Nanobody design against a CopY family transcriptional regulator

The site on this CopY family transcriptional regulator is a mostly helical surface where leucine, valine and isoleucine lie among charged and polar residues. A binder has to cover the nonpolar side chains without cutting their polar neighbours off from water and leaving them unpaired.

Target sequence: MPTSATEATPAQTPPRHGYMTDKDRYLDRLKRIEGQVRGVHRMVADEQYCIDILTQVSALTRALQAVALGLLDDHLKHCVLEAAHAGGDDADAKIKEATDAINRLVRS

Starting nanobody (VHH) sequence: QVQLQESGGGLVQAGGSLRLSCVASGRTDGIALTVWFRQAPGKERKFVAAITILSTFYAESVKGRFTISRDNAKNTVHLQMNSLKPEDTAVYYCHSWTLETNEHYWGKGTQVTVSS

The two are predicted to dock like this:
């Protein structure tokens, strides 16, 4: 007869980096962007109407910007969660550490 | 330079509601993260809620009761606090971070007192 049914869930390791936990979602988005780039290449090679090409380039640019914004936000998400668990001055330090890392990447 | 001003604190009965505002002024266009902290007398400052570009986050003790939101037109972040409890009594501080300049700013705090 089982007497202890429930450790509620397996212990979760702390996340390392936000964007790594969402890898498949980002790969799917990037796969679509690859297709868009190949499409633009064909349109130029086929000498298609320039306004149609520019429209596709604009859409590609917005799609890539959305990926970048998502990566930034995912990283902030994980850092804020670490700060929430730390409490006190450690929470402040975790936020500063995360923001310094992000600023360094954005400025490079 | 950014200046943050909190408002909306006060005395409220347990079970009641308050809405805090954090108004940012100055060169606010680079703010990418705003955090509410609170500090009860003699206690460490604690995380309450945060809002990033796309997402919101809450301490477990306030999840379901508090809502953080942003009004970009007014450069204001709000904290809606419902179902208040005496343990929510604290000075609430607004903190913001500017992405491009990597600067951190704090408001002076607003007192919230929840009586039983």
């Amino acid at each position: 007869m089982p007497t202890s049914a429930t450790e509620a869930t397996p212990a979760q390791t702390p996340p390392r980096h936000g964007y790594m936990t969402d890898k498949d979602r980002y790969l799917d988005r990037l796969k679509r962007i690859e297709g868009q780039v190949r499409g633009v290449h064909r349109m130029v090679a086929d000498e298609q109407y320039c306004i149609d090409i520019l429209t596709q380039v604009s859409a590609l640019t917005r799609a890539l910007q959305a990926v970048a914004l998502g990566l930034l936000d995912d990283h902030l998400k994980h850092c804020v969660l670490e700060a929430a668990h730390a409490g006190g001055d450690d929470a402040d330090a975790k936020i500063k550490e995360a923001t310094d890392a992000i600023n360094r990447l954005v400025r490079s | 330079q950014v200046q943050l001003q909190e408002s909306g604190g006060g005395l409220v009965q347990a079970g009641g509601s308050l809405r805090l505002s954090c108004v940012a002024s100055g060169r606010t266009d680079g703010i990418a993260l705003t955090v509410w902290f609170r500090q009860a007398p003699g206690k460490e400052r604690k995380f309450v809620a945060a809002i990033t570009i796309l997402s919101t986050f809450y301490a477990e003790s306030v999840k379901g009761r508090f809502t953080i939101s942003r009004d970009n037109a007014k450069n204001t972040v709000h904290l809606q606090m419902n179902s208040l409890k005496p343990e929510d009594t604290a000075v609430y501080y607004c903190h913001s971070w500017t992405l491009e300049t990597n600067e951190h700013y704090w408001g002076k705090g607003t007192q919230v007192t929840v009586s039983s």

All structures and binding changes here are computed predictions, not measurements. Residues are numbered sequentially along each chain, not by an antibody scheme. Each candidate makes replacements in the incumbent, the best binder so far, and is compared with it. The first incumbent is the starting nanobody, which has no reliable placement on the target.

Candidate 1. L33→M puts a more flexible side chain in CDR1, and E100→Y trades an acid for an aromatic ring in CDR3. Neither original residue has known contacts. Basically, the pair leaves predicted binding about where it is. The variant has no dependable placement either, and the incumbent stays.

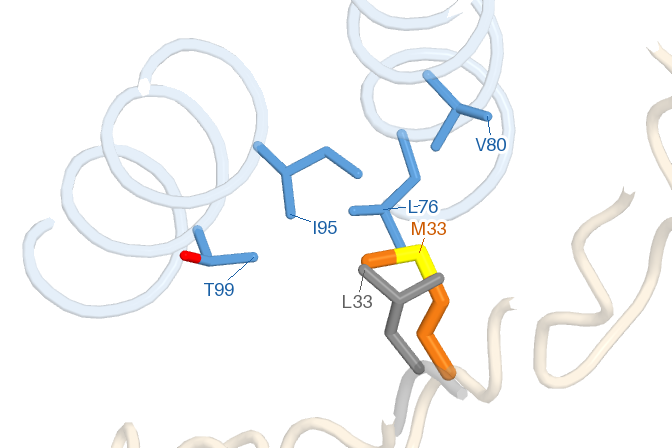
L33→M near target L76, V80, I95 and T99, with the old side chain gray, the new one orange and target residues blue. These views use one predicted model apiece and draw its polar contacts as dashes; the text counts only contacts that most of the models share.

Candidate 2. F57→W enlarges a CDR2 ring, and N102→T replaces a CDR3 amide with a branched alcohol, both at positions with unknown partners. Computationally, this binder compares unfavorably with the incumbent. Without a trustworthy complex, the loss cannot be traced to a contact.

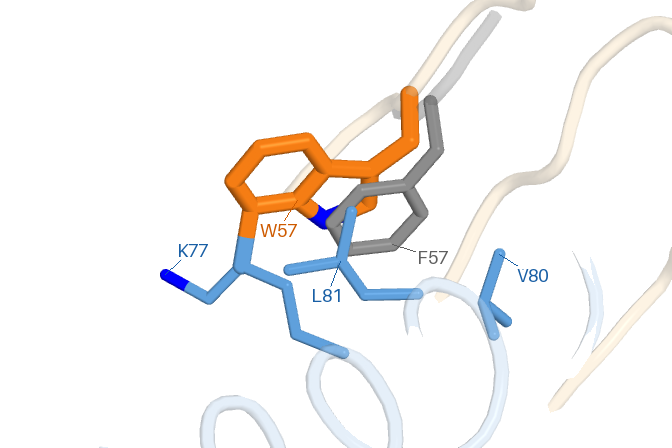
F57→W with target K77, V80 and L81.

Candidate 3. V35→P in CDR1 comes with W97→S in CDR3, and what the old residues touch is unresolved. With both applied, predicted binding is reduced. The binder's position remains uncertain, though proline may disturb the local backbone and serine gives up a broad nonpolar surface.

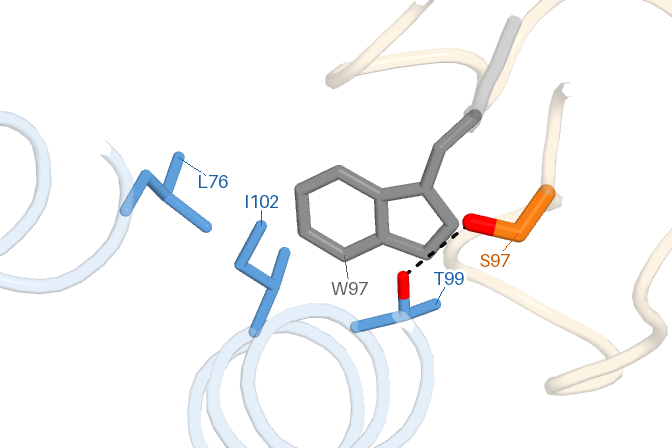
W97→S with target L76, T99 and I102.

Candidate 4. F57→Y alone adds a hydroxyl to the CDR2 ring, whose contacts are still undefined. For this variant, computed affinity stays roughly level. The hydroxyl does not settle the binder on the target, and the replacement is not kept.

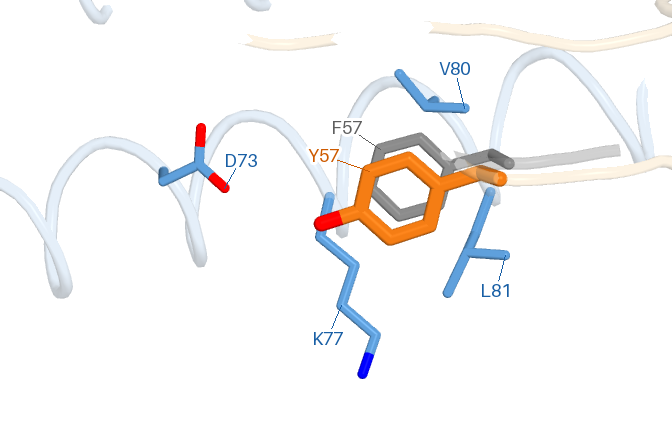
F57→Y with target D73, K77, V80 and L81.

Candidate 5. L54→G removes a CDR2 side chain, and H104→P constrains the CDR3 backbone. No partners can be assigned to either old residue. Together, the replacements push predicted binding downward. Both could alter loop shape, but there is no reliable complex to check this against.

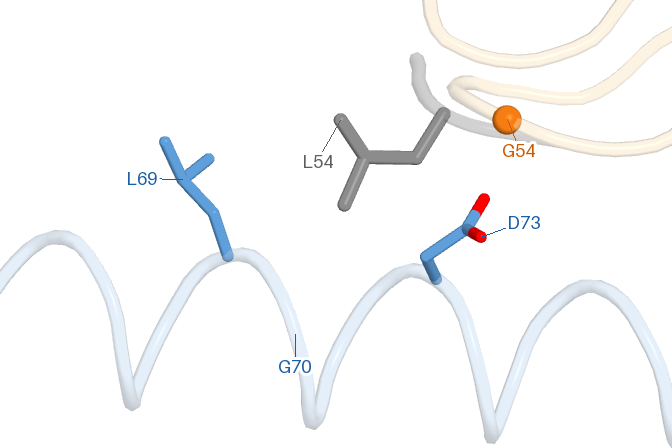
L54→G with target L69, G70 and D73.

Candidate 6. F57→L in CDR2 and L99→A in CDR3 shrink nonpolar side chains whose contacts are unknown. In the calculation, this binder performs comparably to the incumbent, which stays. The extra bulk seems to matter little while the binder lacks a defined position.

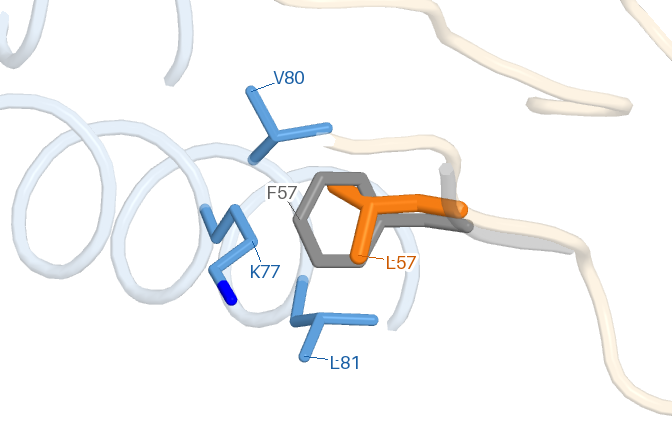
F57→L with target K77, V80 and L81.

Candidate 7. E100→T and N102→R make CDR3 more positive, replacing residues with no established partners. With these applied, binding is expected to weaken. The placement is again unclear, so contacts offer no explanation.

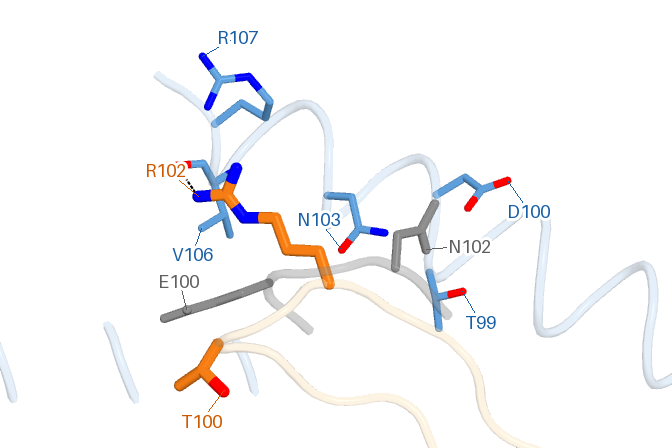
E100→T and N102→R with target T99, D100, N103, V106 and R107.

Candidate 8. V35→F replaces a small CDR1 side chain, whose contacts are unknown, with an aromatic ring. For this variant, predicted affinity rises, and the binder takes up a well-defined position. F35 rests against target V80, A83 and I95. The ring probably reaches across a nonpolar patch that valine is too short to cover. This single replacement accounts for the gain, and the variant becomes the incumbent.

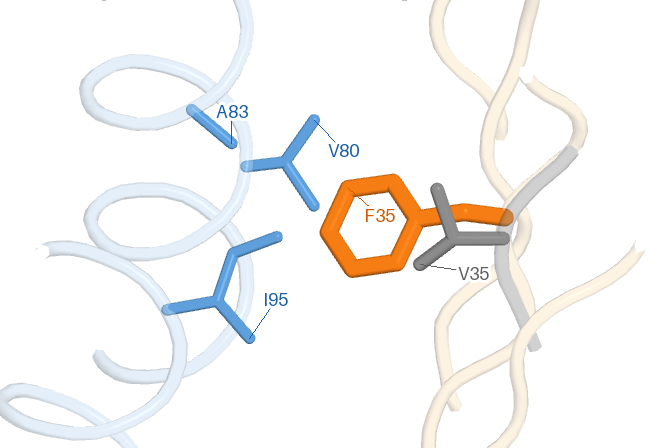
V35→F with target V80, A83 and I95.

Candidate 9. T52→Y in CDR2 is paired with H104→L in CDR3. Binder T52 hydrogen-bonds to target D73 and touches L76, while binder H104 lies against target T99 and hydrogen-bonds to it. The pair pushes modelled binding downward. Y52 spreads over target D73, L76, K77 and V80, and L104 meets target D92 and I95, but neither retains a hydrogen bond. Binder R45 also loses its salt bridge to target D92, and binder I53 its backbone bond to target D73. A new bond from binder H95 to target D92 apparently cannot make up for the lost polar pairings.

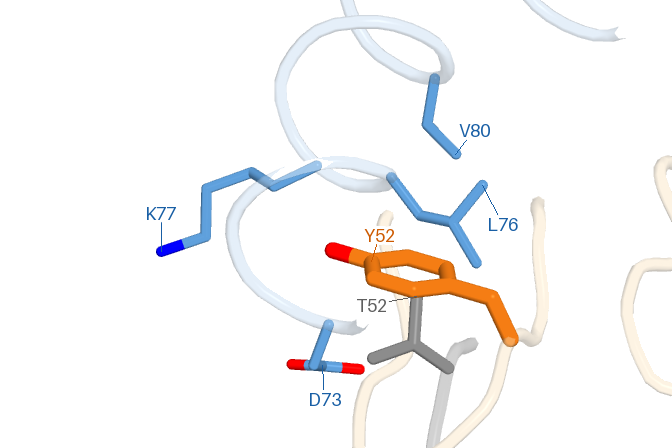
T52→Y with target D73, L76, K77 and V80.

Candidate 10. W97→Y and N102→L both alter CDR3. Binder W97 touches target L76, T99 and I102, while binder N102 hydrogen-bonds to target D100 and touches N103. Computationally, the new binder compares favorably with the incumbent. Y97 gives up target L76, keeps T99 and I102, and hydrogen-bonds to N103. L102 lies along target N103, V106 and R107 and makes a backbone hydrogen bond to N103, as binder L99 loses its own. Binder H95 gains contact with target I95. Wider coverage of the helix and the tyrosine's polar partnership may both help, though their shares cannot be separated. Both replacements carry forward.

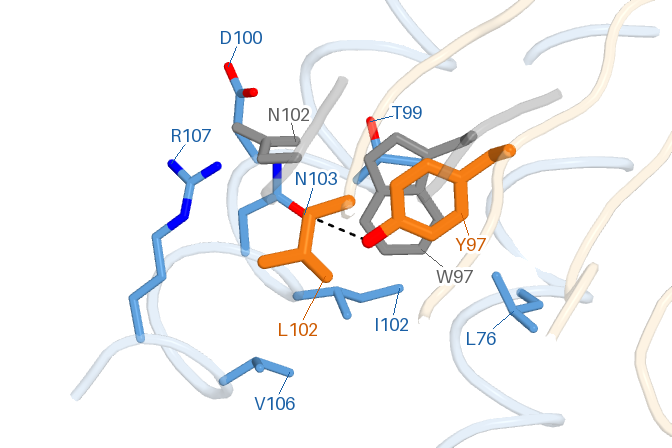
W97→Y and N102→L with target L76, T99, D100, I102, N103, V106 and R107.

Candidate 11. D29→S and A32→V alter CDR1, where D29 has no lasting target contact and A32 only grazes target L76. With both applied, computed binding is reduced. S29 remains uninvolved, while V32 sits more fully against L76. Binder E44 now touches target G88, but binder R45 loses a hydrogen bond to that residue's backbone. This loss may outweigh the added packing, although the contacts give no clear cause.

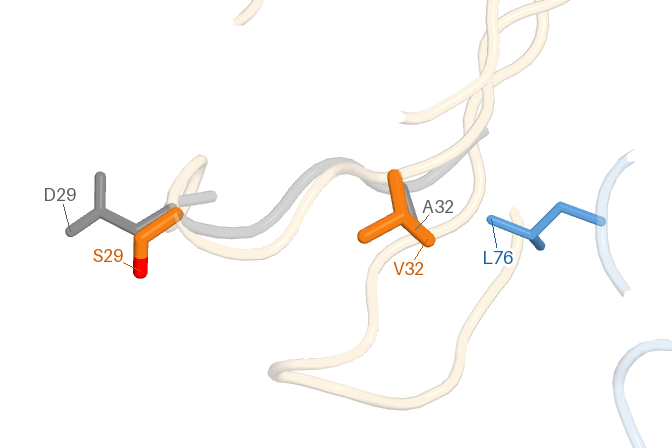
A32→V and D29→S with target L76.

Candidate 12. S55→R in CDR2 accompanies the CDR3 reversal L102→N. Binder S55 hydrogen-bonds to target D73, and binder L102 covers target N103, V106 and R107. For this variant, predicted affinity falls sharply. R55 forms salt bridges with target D73 and D74 but sits close to the like charge of K77. N102 regains target D100 while abandoning V106 and R107. The binder shifts, separating its H95 from target I95 and its Y97 from target I102. Repulsion and lost nonpolar packing plausibly cost more than the salt bridges return.

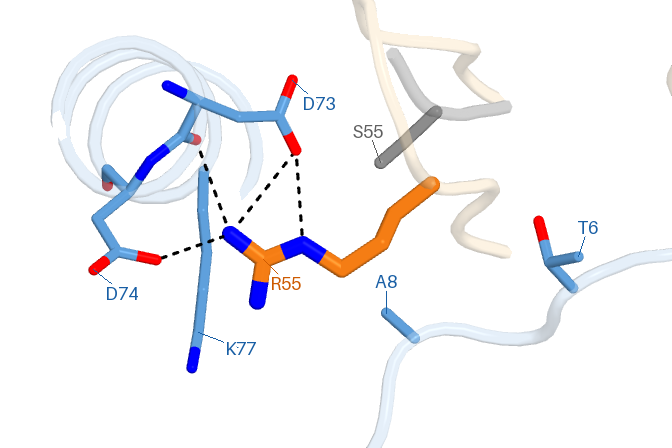
S55→R with target D73, D74 and K77.

Candidate 13. F35→H makes the CDR1 ring against target V80, A83 and I95 smaller and more polar. L102→I moves the branch point of the CDR3 side chain lying on target N103, V106 and R107. The pair drives predicted binding steeply downward, and the binder can no longer be placed reliably. Histidine may suit the nonpolar patch poorly, or isoleucine may fit the helix badly.

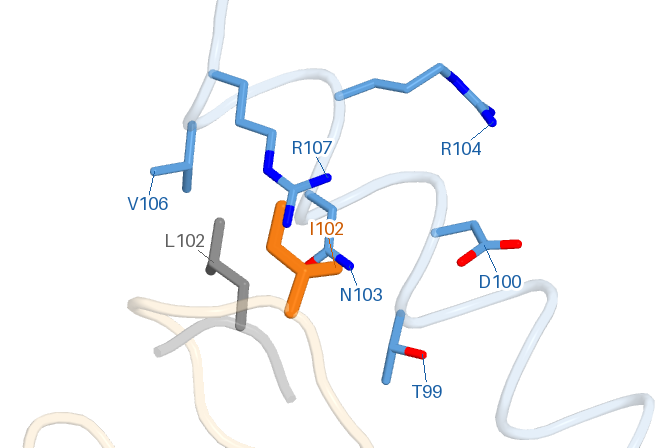
L102→I, overlaid on the incumbent's pose, with target residues including N103, V106 and R107.

Candidate 14. L54→G and L102→G strip side chains from CDR2 and CDR3. Binder L54 touches target D73 and makes a backbone hydrogen bond to it, while binder L102 does the same at target N103 and also reaches V106 and R107. In the model, this binder compares very unfavorably with the incumbent and has no settled position. Lost packing and looser loops at both ends of the site are likely causes.

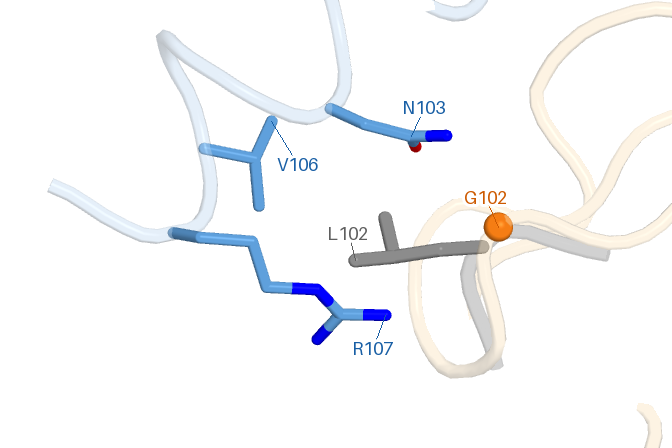
L102→G with target N103, V106 and R107.

Candidate 15. T52→Q and S55→D replace the CDR2 hydroxyl residues that hydrogen-bond to target D73, with T52 also touching target L76. With these applied, predicted binding is greatly reduced, and the placement becomes uncertain. An aspartate facing D73 would be expected to repel it, and glutamine may be too long to reproduce the threonine's bond.

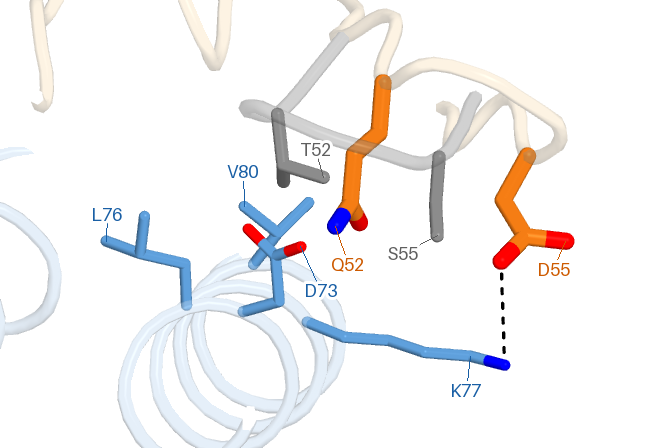
T52→Q and S55→D with target D73, L76, K77 and V80.

Candidate 16. L54→G removes the leucine beside target D73, and L102→N replaces the one along target N103, V106 and R107. For this variant, computed affinity drops far below the incumbent's, with no dependable complex. Every candidate that gives up binder L102 has fared much worse, which suggests that the leucine matters, but each also carries a second replacement.

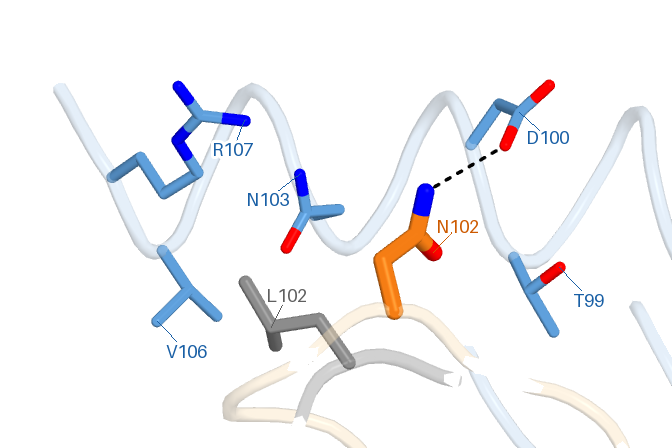
L102→N with target T99, D100, N103, V106 and R107.

Candidate 17. F57→R puts a positive charge in CDR2 where the ring touches target K77 and V80. Basically, predicted binding goes nowhere, and the incumbent stays. R57 lies against target V80 and L81. Binder T52 and S55 pick up contact with target K77, while S55 loses its hydrogen bond to target D73. The arginine's aliphatic stem probably stands in for the ring, with gains and losses roughly cancelling.

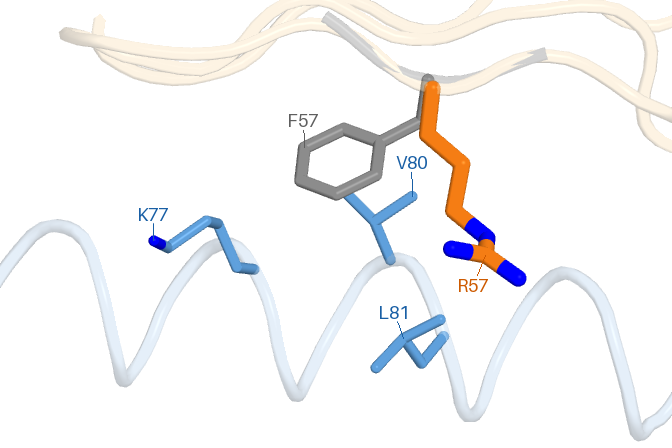
F57→R with target K77, V80 and L81.

Candidate 18. T28→I changes a CDR1 residue with no persistent target contact, and F57→Q replaces the CDR2 ring on target K77 and V80. Computationally, this binder compares favorably with the incumbent, and both replacements are kept. Q57 still touches target V80 and adds a hydrogen bond to the backbone of K77. Binder T52 and S55 change contacts just as in candidate 17, which makes the new bond a plausible source of the gain. I28 has no steady partner, but an indirect contribution cannot be excluded.

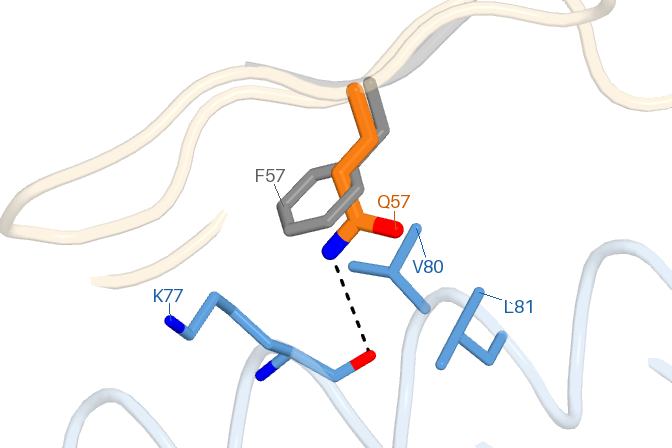
F57→Q with target K77, V80 and L81.

The best design overall is candidate 18, carrying T28→I, V35→F, F57→Q, W97→Y and N102→L. It is predicted to bind far better than the starting nanobody, through a confidently modelled interface.

Its sequence: QVQLQESGGGLVQAGGSLRLSCVASGRIDGIALTFWFRQAPGKERKFVAAITILSTQYAESVKGRFTISRDNAKNTVHLQMNSLKPEDTAVYYCHSYTLETLEHYWGKGTQVTVSS

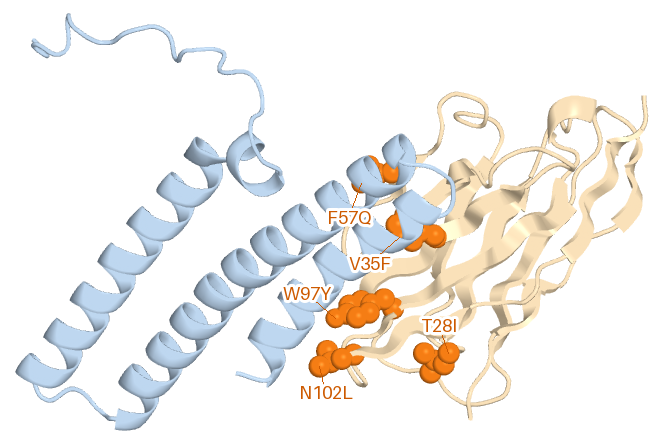
The whole final complex, with the target pale blue, the binder pale orange and side chains that differ from the start as orange spheres.

The predictions favor a large nonpolar ring at binder position 35, covering target V80, A83 and I95. This is the only gain isolated to one replacement. Around it, binder L33, F37, F47, A50 and H95 cover target L76, V80, A84 and I95, while framework R45 bonds to target G88 and pairs with D92.

In CDR3, they favor tyrosine at 97 together with leucine at 102, combining hydrogen bonds to target N103 with packing along the helix from T99 to R107. Binder H104 supplies a polar partner for target T99.

In CDR2, they favor a small hydroxyl residue at 52 and nonpolar residues at 53 and 54, which hydrogen-bond to target D73 through their backbone and cover target L69. Binder position 57 is fairly tolerant, and the best design uses glutamine there to touch target V80 while bonding to the backbone of K77.

The predictions disfavor proline or histidine at binder position 35, larger residues at 52, glycine at 54, charge at 55, serine at 97, and giving up L102 or H104. These cautions all come from paired replacements, so each is tentative on its own. More broadly, added packing or salt bridges tend not to improve modelled binding when they displace the pairings that already hold the binder in position.